Shaping a nanobody for a restriction-modification specificity protein

An arginine, paired with a binder glutamate, stands out in a site made almost entirely of loops. It belongs to the target, a Bacteroidota protein containing a type I restriction modification DNA specificity domain. Every structure and binding effect described here is computed, not measured.

Target: MESLIIGFYKSVQHTTKAGWHKVYLRDLLTVEKEQNTDEQYEVYSVSVSRGIVNQKAHLGRSFAAANTSKYNLVHFGDLVYTKSPTGQFPFGIVKQSRNSLPVAVSPLYGVYRPKNPSVGTLLHYFFLSPLRTNNYLAPLIQKGAKNTINIHTEHFLDNMVLLPKCEKEQRCIADCLLALDERLAVEKEYAALLKEQKAYLLQQMFV

Starting nanobody: EVQLVESGGGVVQPGGSLRLSCVASRIDFPYHEFAWYRQTPGNQRDWLATIDPAGYTRYADSVKGRFTVSRDNAKNTVYLQMNSLRPEDTALYYCRDNLFEYWGQGTLVTVSS

Here is the predicted structure of the unmutated complex.
Amino acid sequence: MESLIIGFYKSVQHTTKAGWHKVYLRDLLTVEKEQNTDEQYEVYSVSVSRGIVNQKAHLGRSFAAANTSKYNLVHFGDLVYTKSPTGQFPFGIVKQSRNSLPVAVSPLYGVYRPKNPSVGTLLHYFFLSPLRTNNYLAPLIQKGAKNTINIHTEHFLDNMVLLPKCEKEQRCIADCLLALDERLAVEKEYAALLKEQKAYLLQQMFV
Amino acid sequence: EVQLVESGGGVVQPGGSLRLSCVASRIDFPYHEFAWYRQTPGNQRDWLATIDPAGYTRYADSVKGRFTVSRDNAKNTVYLQMNSLRPEDTALYYCRDNLFEYWGQGTLVTVSS
Repeated sequence: MESLIIGFYKSVQHTTKAGWHKVYLRDLLTVEKEQNTDEQYEVYSVSVSRGIVNQKAHLGRSFAAANTSKYNLVHFGDLVYTKSPTGQFPFGIVKQSRNSLPVAVSPLYGVYRPKNPSVGTLLHYFFLSPLRTNNYLAPLIQKGAKNTINIHTEHFLDNMVLLPKCEKEQRCIADCLLALDERLAVEKEYAALLKEQKAYLLQQMFV
Repeated sequence: EVQLVESGGGVVQPGGSLRLSCVASRIDFPYHEFAWYRQTPGNQRDWLATIDPAGYTRYADSVKGRFTVSRDNAKNTVYLQMNSLRPEDTALYYCRDNLFEYWGQGTLVTVSS
């Protein structure tokens, strides 16, 4: 699924009329320092596959009592950087929030507001690629003792990404990527429902 | 790939205590969020507790005050300390890595007189 989106992003680079240019992230994003001071907003997790999501199964139970006033607030469209290295993402991951309401995330995560929604969306899909993410983050790494990865919140912005020059093409590409991603999510859900239907029908058959 | 191995399950009398361990490998443990779940036969897995990378914890009401989640980053281990155990705590207990959404194999806890 992610491979199809990454392939689309790569292929679209060859079809724009105005072309692409390199832009510093500091010209596209602003560091957000807003905190969940009144503990108004629910705590969300970062998942490699699903982004910024609520991991609890159901919320019919009461709330966690933990103090979340120091958690960072993430608004719709904001980007979150976490230093959660994996085999594919040794220097961390970047995800956009698509939650319509603000959510709270760990104080260890960087939160960045894009100058407009299309830029935020393009950066989400730019950073979906392990290759692009690692190439972006690797020059920024300041290793601490015992190989601890450390990119300071402001320092995250100190590299360039490739972006369409024309804002109209930025919006068009961002909208296409969102539509493709939404279509793939619907197809995945439908396939899962069909798999459940098949399993149910097989249970009704006797040998 | 990520590996999570739970241990410490067993048989205990009501009112007793038990400590579960979850050892994680092939991840950079300090940056991951972990959760504990449990499952009884025929039911979905129920969330119990979560510990984030900063060490902040959250609990389901059913276990708040009785269960404590903790982590030891030097040992790549998440713990679940279970006190004042009840027969309804009998279940298969799972550790989950919320970043990768991977499950361990589970460890069985039986609370019976």

Residues are numbered sequentially along each chain, not by an antibody scheme. Each variant is built on the best design so far and compared with it.

Q: Consider Y31L. Tyr31 in CDR1 lies against the target's Lys83, Ser84 and Pro85 and hydrogen bonds to Ser84 and the Ile149 backbone. Does the change raise, lower or preserve predicted binding?

A: It lowers it sharply, and no reliable pose emerges. Leucine probably cannot replace the broad, flat ring against this loop.

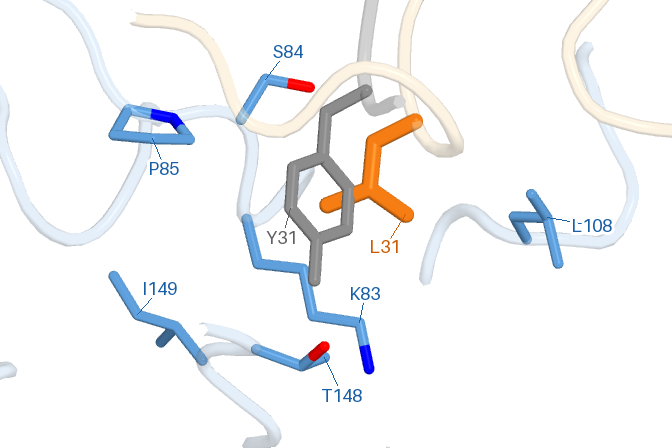
Y31L near the target's Lys83, Ser84, Pro85 and Ile149, with the old side chain gray, the new one orange and target residues blue. Dashes in these pictures mark polar contacts in a single prediction; only those that persist from model to model count as bonds in the text.

Q: In CDR3, Arg96 hydrogen bonds to the target's Gln55 near the like-charged Arg50, while Leu99 touches its Val46 and Val48. Is a variant with R96L and L99M predicted to out-bind the best design so far?

A: No, it falls far short, with no dependable placement. Losing the polar contact may cost more than easing the repulsion gains, though methionine could also be responsible.

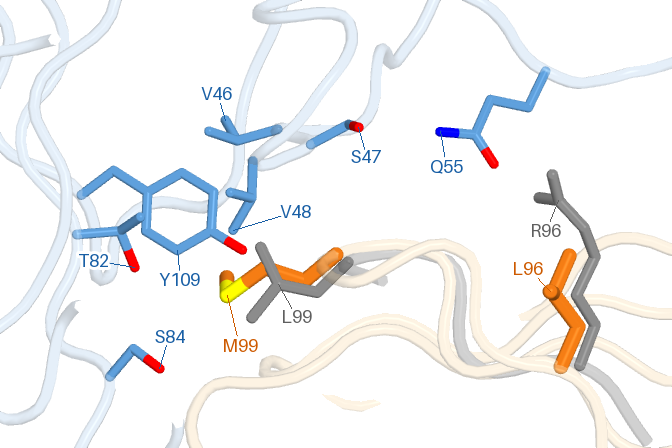
R96L and L99M near the target's Val46, Val48 and Gln55.

Q: Ala54 in CDR2 only grazes the target's Ser106, Pro107 and Leu108. How does A54L affect the computed favourability of binding?

A: It goes down steeply, and the complex becomes uncertain. Light contact need not mean spare room, and leucine may crowd this loop.

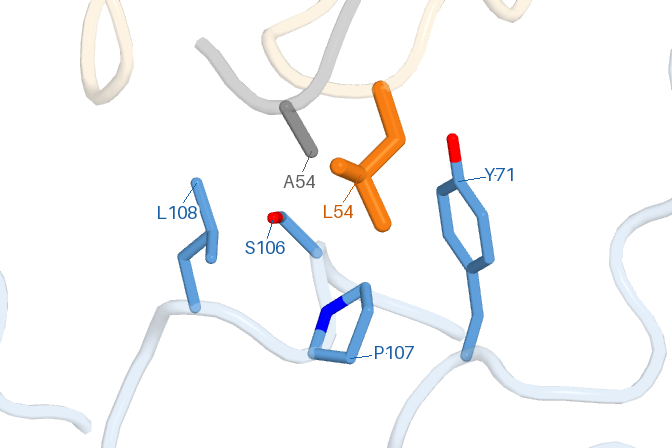
A54L beside the target's Ser106, Pro107 and Leu108.

Q: The binder's Asp52 hydrogen bonds to the target's Tyr71, Tyr56 rests on its Tyr71 and Pro107, and Phe100 on its Val48 and Thr86. Is a variant with D52A, Y56E and F100G predicted to bind better, worse or the same?

A: Much worse, without a credible pose. A hydrogen bond donor's partner and two rings disappear together, so no single loss can be blamed.

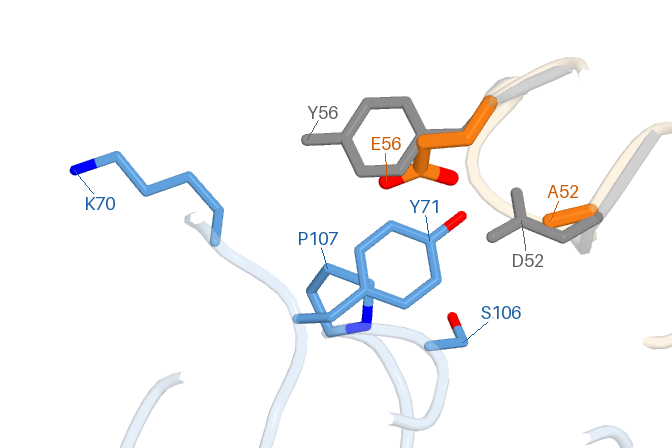
D52A and Y56E, laid onto the earlier pose, near the target's Tyr71 and Pro107.

Q: In CDR2, Pro53 contacts the target's Leu108 and Tyr109, and Tyr56 its Tyr71 and Pro107. True or false: P53V with Y56L is predicted to outperform the best design so far.

A: True, and both changes carry forward. Val53 keeps proline's partners, while Leu56 meets the target's Val43, Ala66, Thr68 and Tyr71. The binder also gains hydrogen bonds from Thr57 and Arg58 to the target backbone at Ala65 and Val43, and its Trp47 reaches the target's Ser62. The aliphatic pair may let CDR2 settle closer, but their contributions cannot be separated.

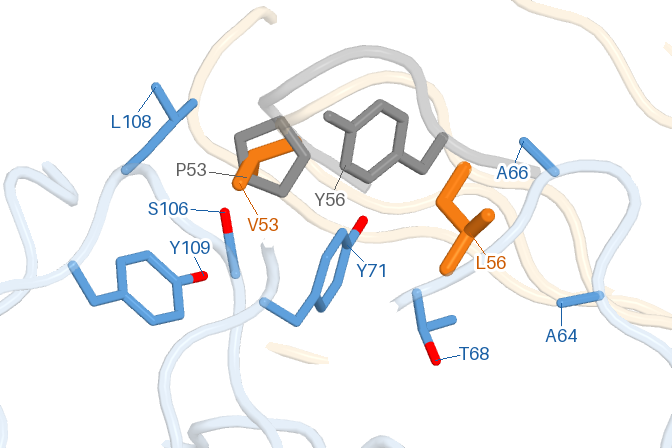
P53V and Y56L near the target's Ala66, Thr68, Tyr71, Leu108 and Tyr109.

Q: The binder's Tyr31 covers the target's Lys83 to Pro85, and Glu33 hydrogen bonds to its Ser45. Binder Glu101 bonds to the target's Ser47 and Ser49 and forms a salt bridge with Arg50. How do Y31L, E33Q and E101D together rate for predicted binding?

A: Very harmful, most likely, with no convincing complex. Y31L was damaging alone, so little can be learned about its companions.

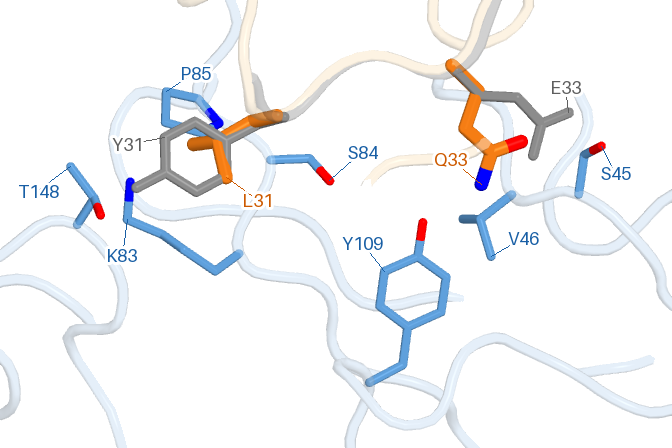
Y31L and E33Q, laid onto the earlier pose, near the target's Ser45, Ser84 and Pro85.

Q: Consider N98S. Asn98 in CDR3 presses against the target's Gln55 and shares a backbone hydrogen bond with it. Does the change raise, lower or preserve predicted binding?

A: It lowers it greatly, leaving the pose unresolved. Serine could in principle keep a backbone bond, so asparagine's shape or its influence on the loop probably matters.

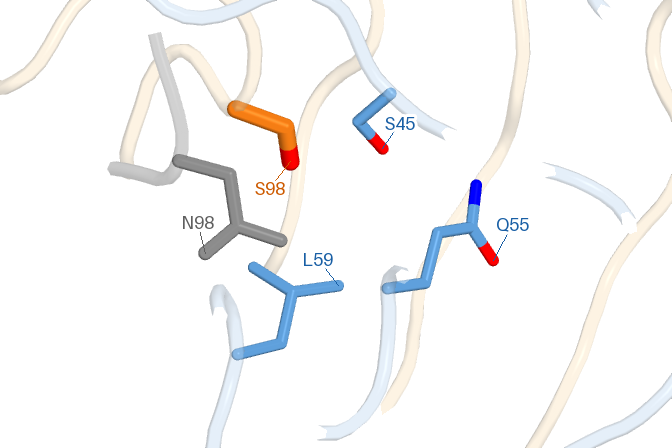
N98S near the target's Ser45, Gln55 and Leu59.

Q: The binder's Glu33 bonds to the target's Ser45, and Glu101 to its Ser47, Ser49 and Arg50. Binder Arg58 bonds to the target's Val43 backbone and leans on Val43 and Ala64. Can E33M, R58L and E101D together beat the best design so far in predicted binding?

A: No, they fall well short, and no trustworthy pose appears. Two polar side chains turn hydrophobic and an acid is shortened, any of which could break hydrogen bonds.

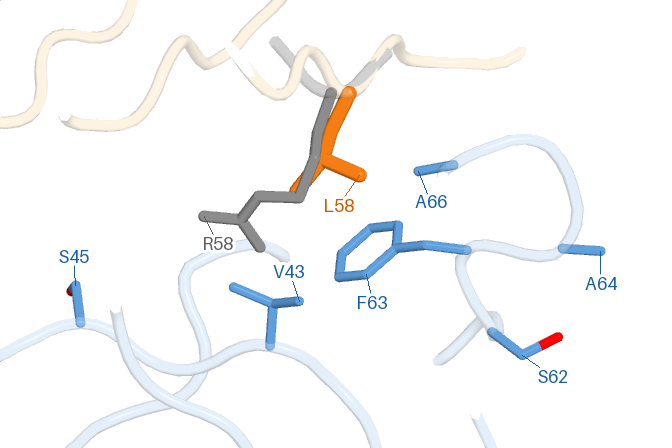
R58L near the target's Val43, Phe63 and Ala64.

Q: The binder's Leu56 sits among the target's Val43, Ala66, Thr68 and Tyr71, Arg58 meets its Val43 and Ala64, and Phe100 its Thr86. How do L56F, R58K and F100K affect the computed favourability of binding?

A: It drops heavily, with no settled arrangement. Extra bulk at 56, a lost guanidinium at 58 and a new charge at 100 are all plausible causes.

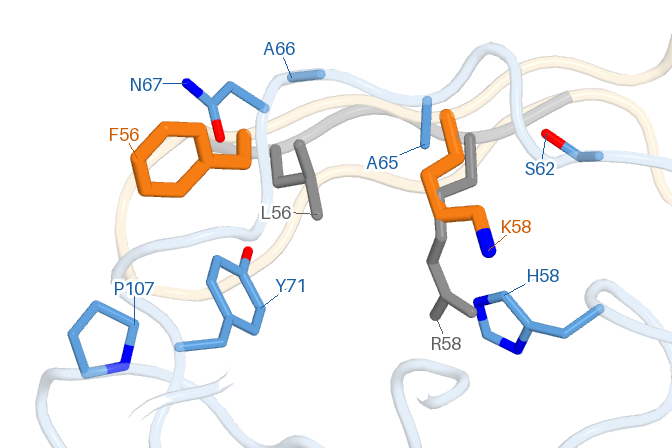
L56F and R58K near the target's Ser62, Ala66 and Tyr71.

Q: Leu99 in CDR3 pairs backbones with the target's Val48 and nestles against Val48, Ser84 and Thr86. Is the L99I variant predicted to be better, worse or the same?

A: Worse. The backbone bond survives, but the side-chain packing goes. Isoleucine branches nearer the backbone and apparently fits this hollow less well.

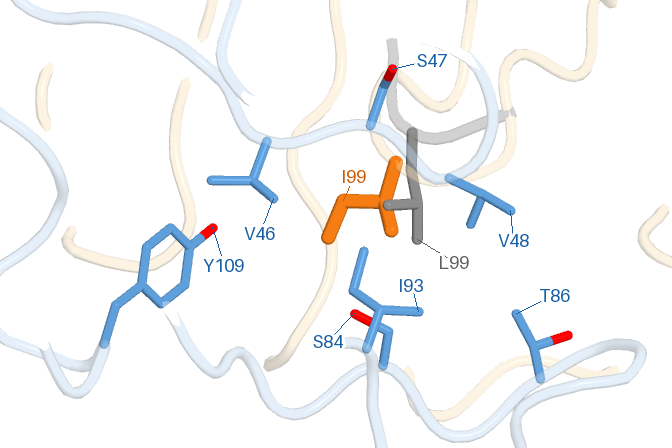
L99I near the target's Val48, Ser84 and Thr86.

Q: Arg58 in CDR2 bonds to the target's Val43 backbone and contacts Val43 and Ala64. True or false: R58W would outperform the best design so far in modelled binding.

A: False, it would underperform. The nanobody adopts a different pose, with Trp58 against the target's Thr86. The rigid ring probably cannot reproduce arginine's reach to the backbone.

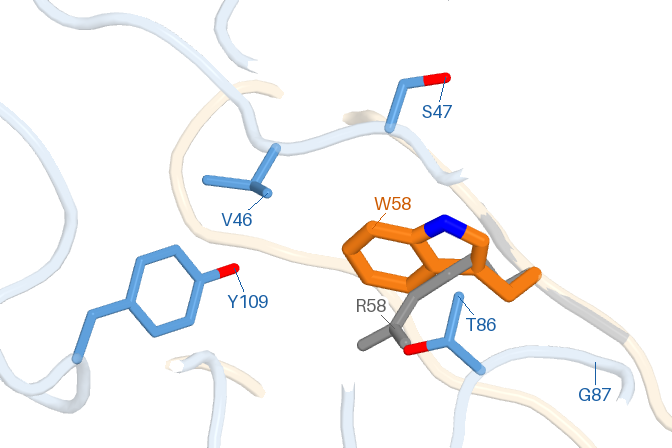
R58W near the target's Thr86 and Gly87, with the old binder laid onto the new pose.

Q: The binder's Asp52 hydrogen bonds to the target's Tyr71, and Asn98 engages its Gln55. How do D52S and N98M together rate for predicted binding?

A: Strongly harmful, most likely, and the placement is unreliable. This fits a preference for asparagine at 98, although losing the aspartate may contribute.

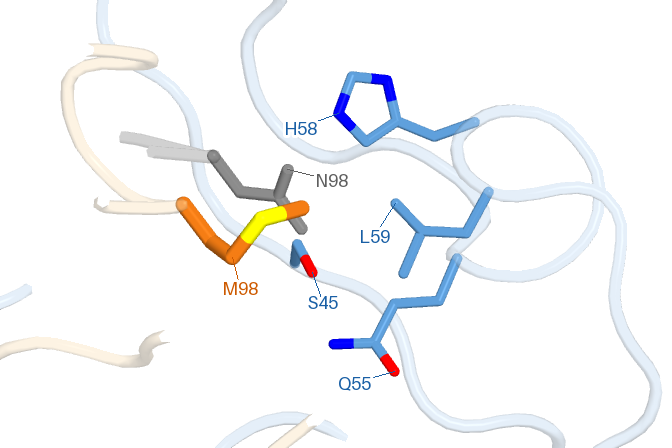
N98M near the target's Gln55, His58 and Leu59.

Q: Consider E33F, L56W and L99D. The binder's Glu33 bonds to the target's Ser45, Leu56 fills the patch beside its Tyr71, and Leu99 fits against its Val48, Ser84 and Thr86. Is predicted binding raised, lowered or preserved?

A: Lowered a long way, with no clear pose. Two large rings and a charge in a packed position offer several explanations, none isolated.

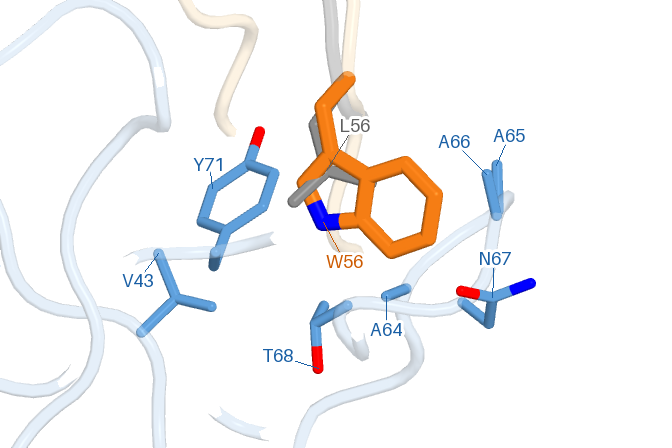
L56W, laid onto the earlier pose, near the target's Val43, Ala66, Thr68 and Tyr71.

Q: The binder's Tyr31 lies on the target's Lys83 to Pro85, Arg96 bonds to its Gln55 near Arg50, and Phe100 touches its Thr86. Is a variant with Y31F, R96K and F100T expected to out-bind the best design so far?

A: Yes, and all three carry forward. Phe31 contacts the target's Ser84, Pro85 and Ile149, with a backbone bond to Ser84. Lys96 keeps both the bond and the like-charged neighbour, while Thr100 only brushes the target's Thr86. The source of the gain is unclear, but the ring at 31 seems to matter more than its hydroxyl.

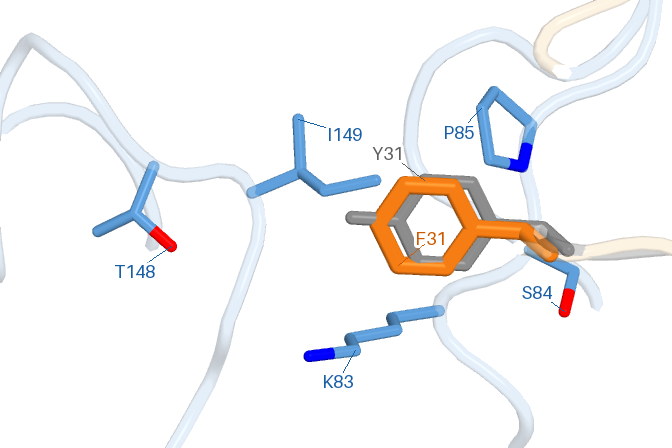
Y31F near the target's Ser84, Pro85 and Ile149.

Q: Thr100 in CDR3 makes only faint contact with the target's Thr86. How does T100V affect the computed favourability of binding?

A: It goes up, and the change is kept. Val100 packs against the target's Thr86, probably helped by swapping a hydroxyl for a methyl of similar size. The binder's Glu101 stops packing against the target's Arg50 but keeps the salt bridge.

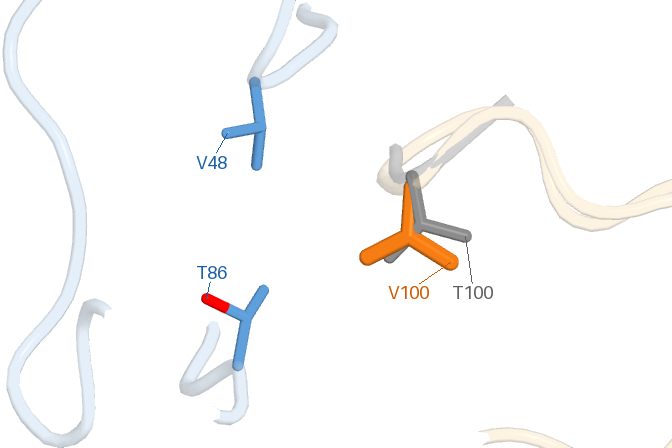
T100V near the target's Val48 and Thr86.

The best design overall carries Y31F, P53V, Y56L, R96K and F100V. It is predicted to bind far better than the start, though its modelled interface is only moderately certain.

Final nanobody: EVQLVESGGGVVQPGGSLRLSCVASRIDFPFHEFAWYRQTPGNQRDWLATIDVAGLTRYADSVKGRFTVSRDNAKNTVYLQMNSLRPEDTALYYCKDNLVEYWGQGTLVTVSS

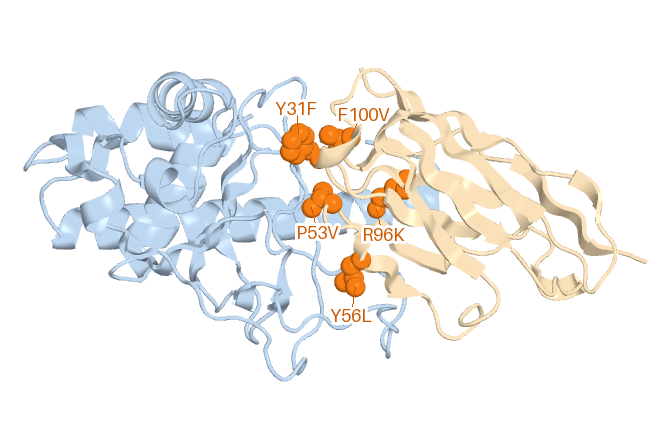
The whole final complex, with the target pale blue, the binder pale orange and side chains that differ from the start as orange spheres.

For this target, the predictions favor an aromatic ring at binder position 31, over the target's Ser84 and Pro85. In CDR2 they favor valine at 53 together with leucine at 56, a small residue at 54, and arginine at 58 to reach the target's Val43 backbone. In CDR3 they favor asparagine at 98 against the target's Gln55, leucine at 99 against its Val48, and valine at 100 against its Thr86.

The binder's Glu33, Asp52 and Glu101, and a basic hydrogen bond donor at 96, appear worth keeping, though none was tested alone. The predictions most clearly discourage leucine at 31 or 54, tryptophan at 58, serine at 98 and isoleucine at 99.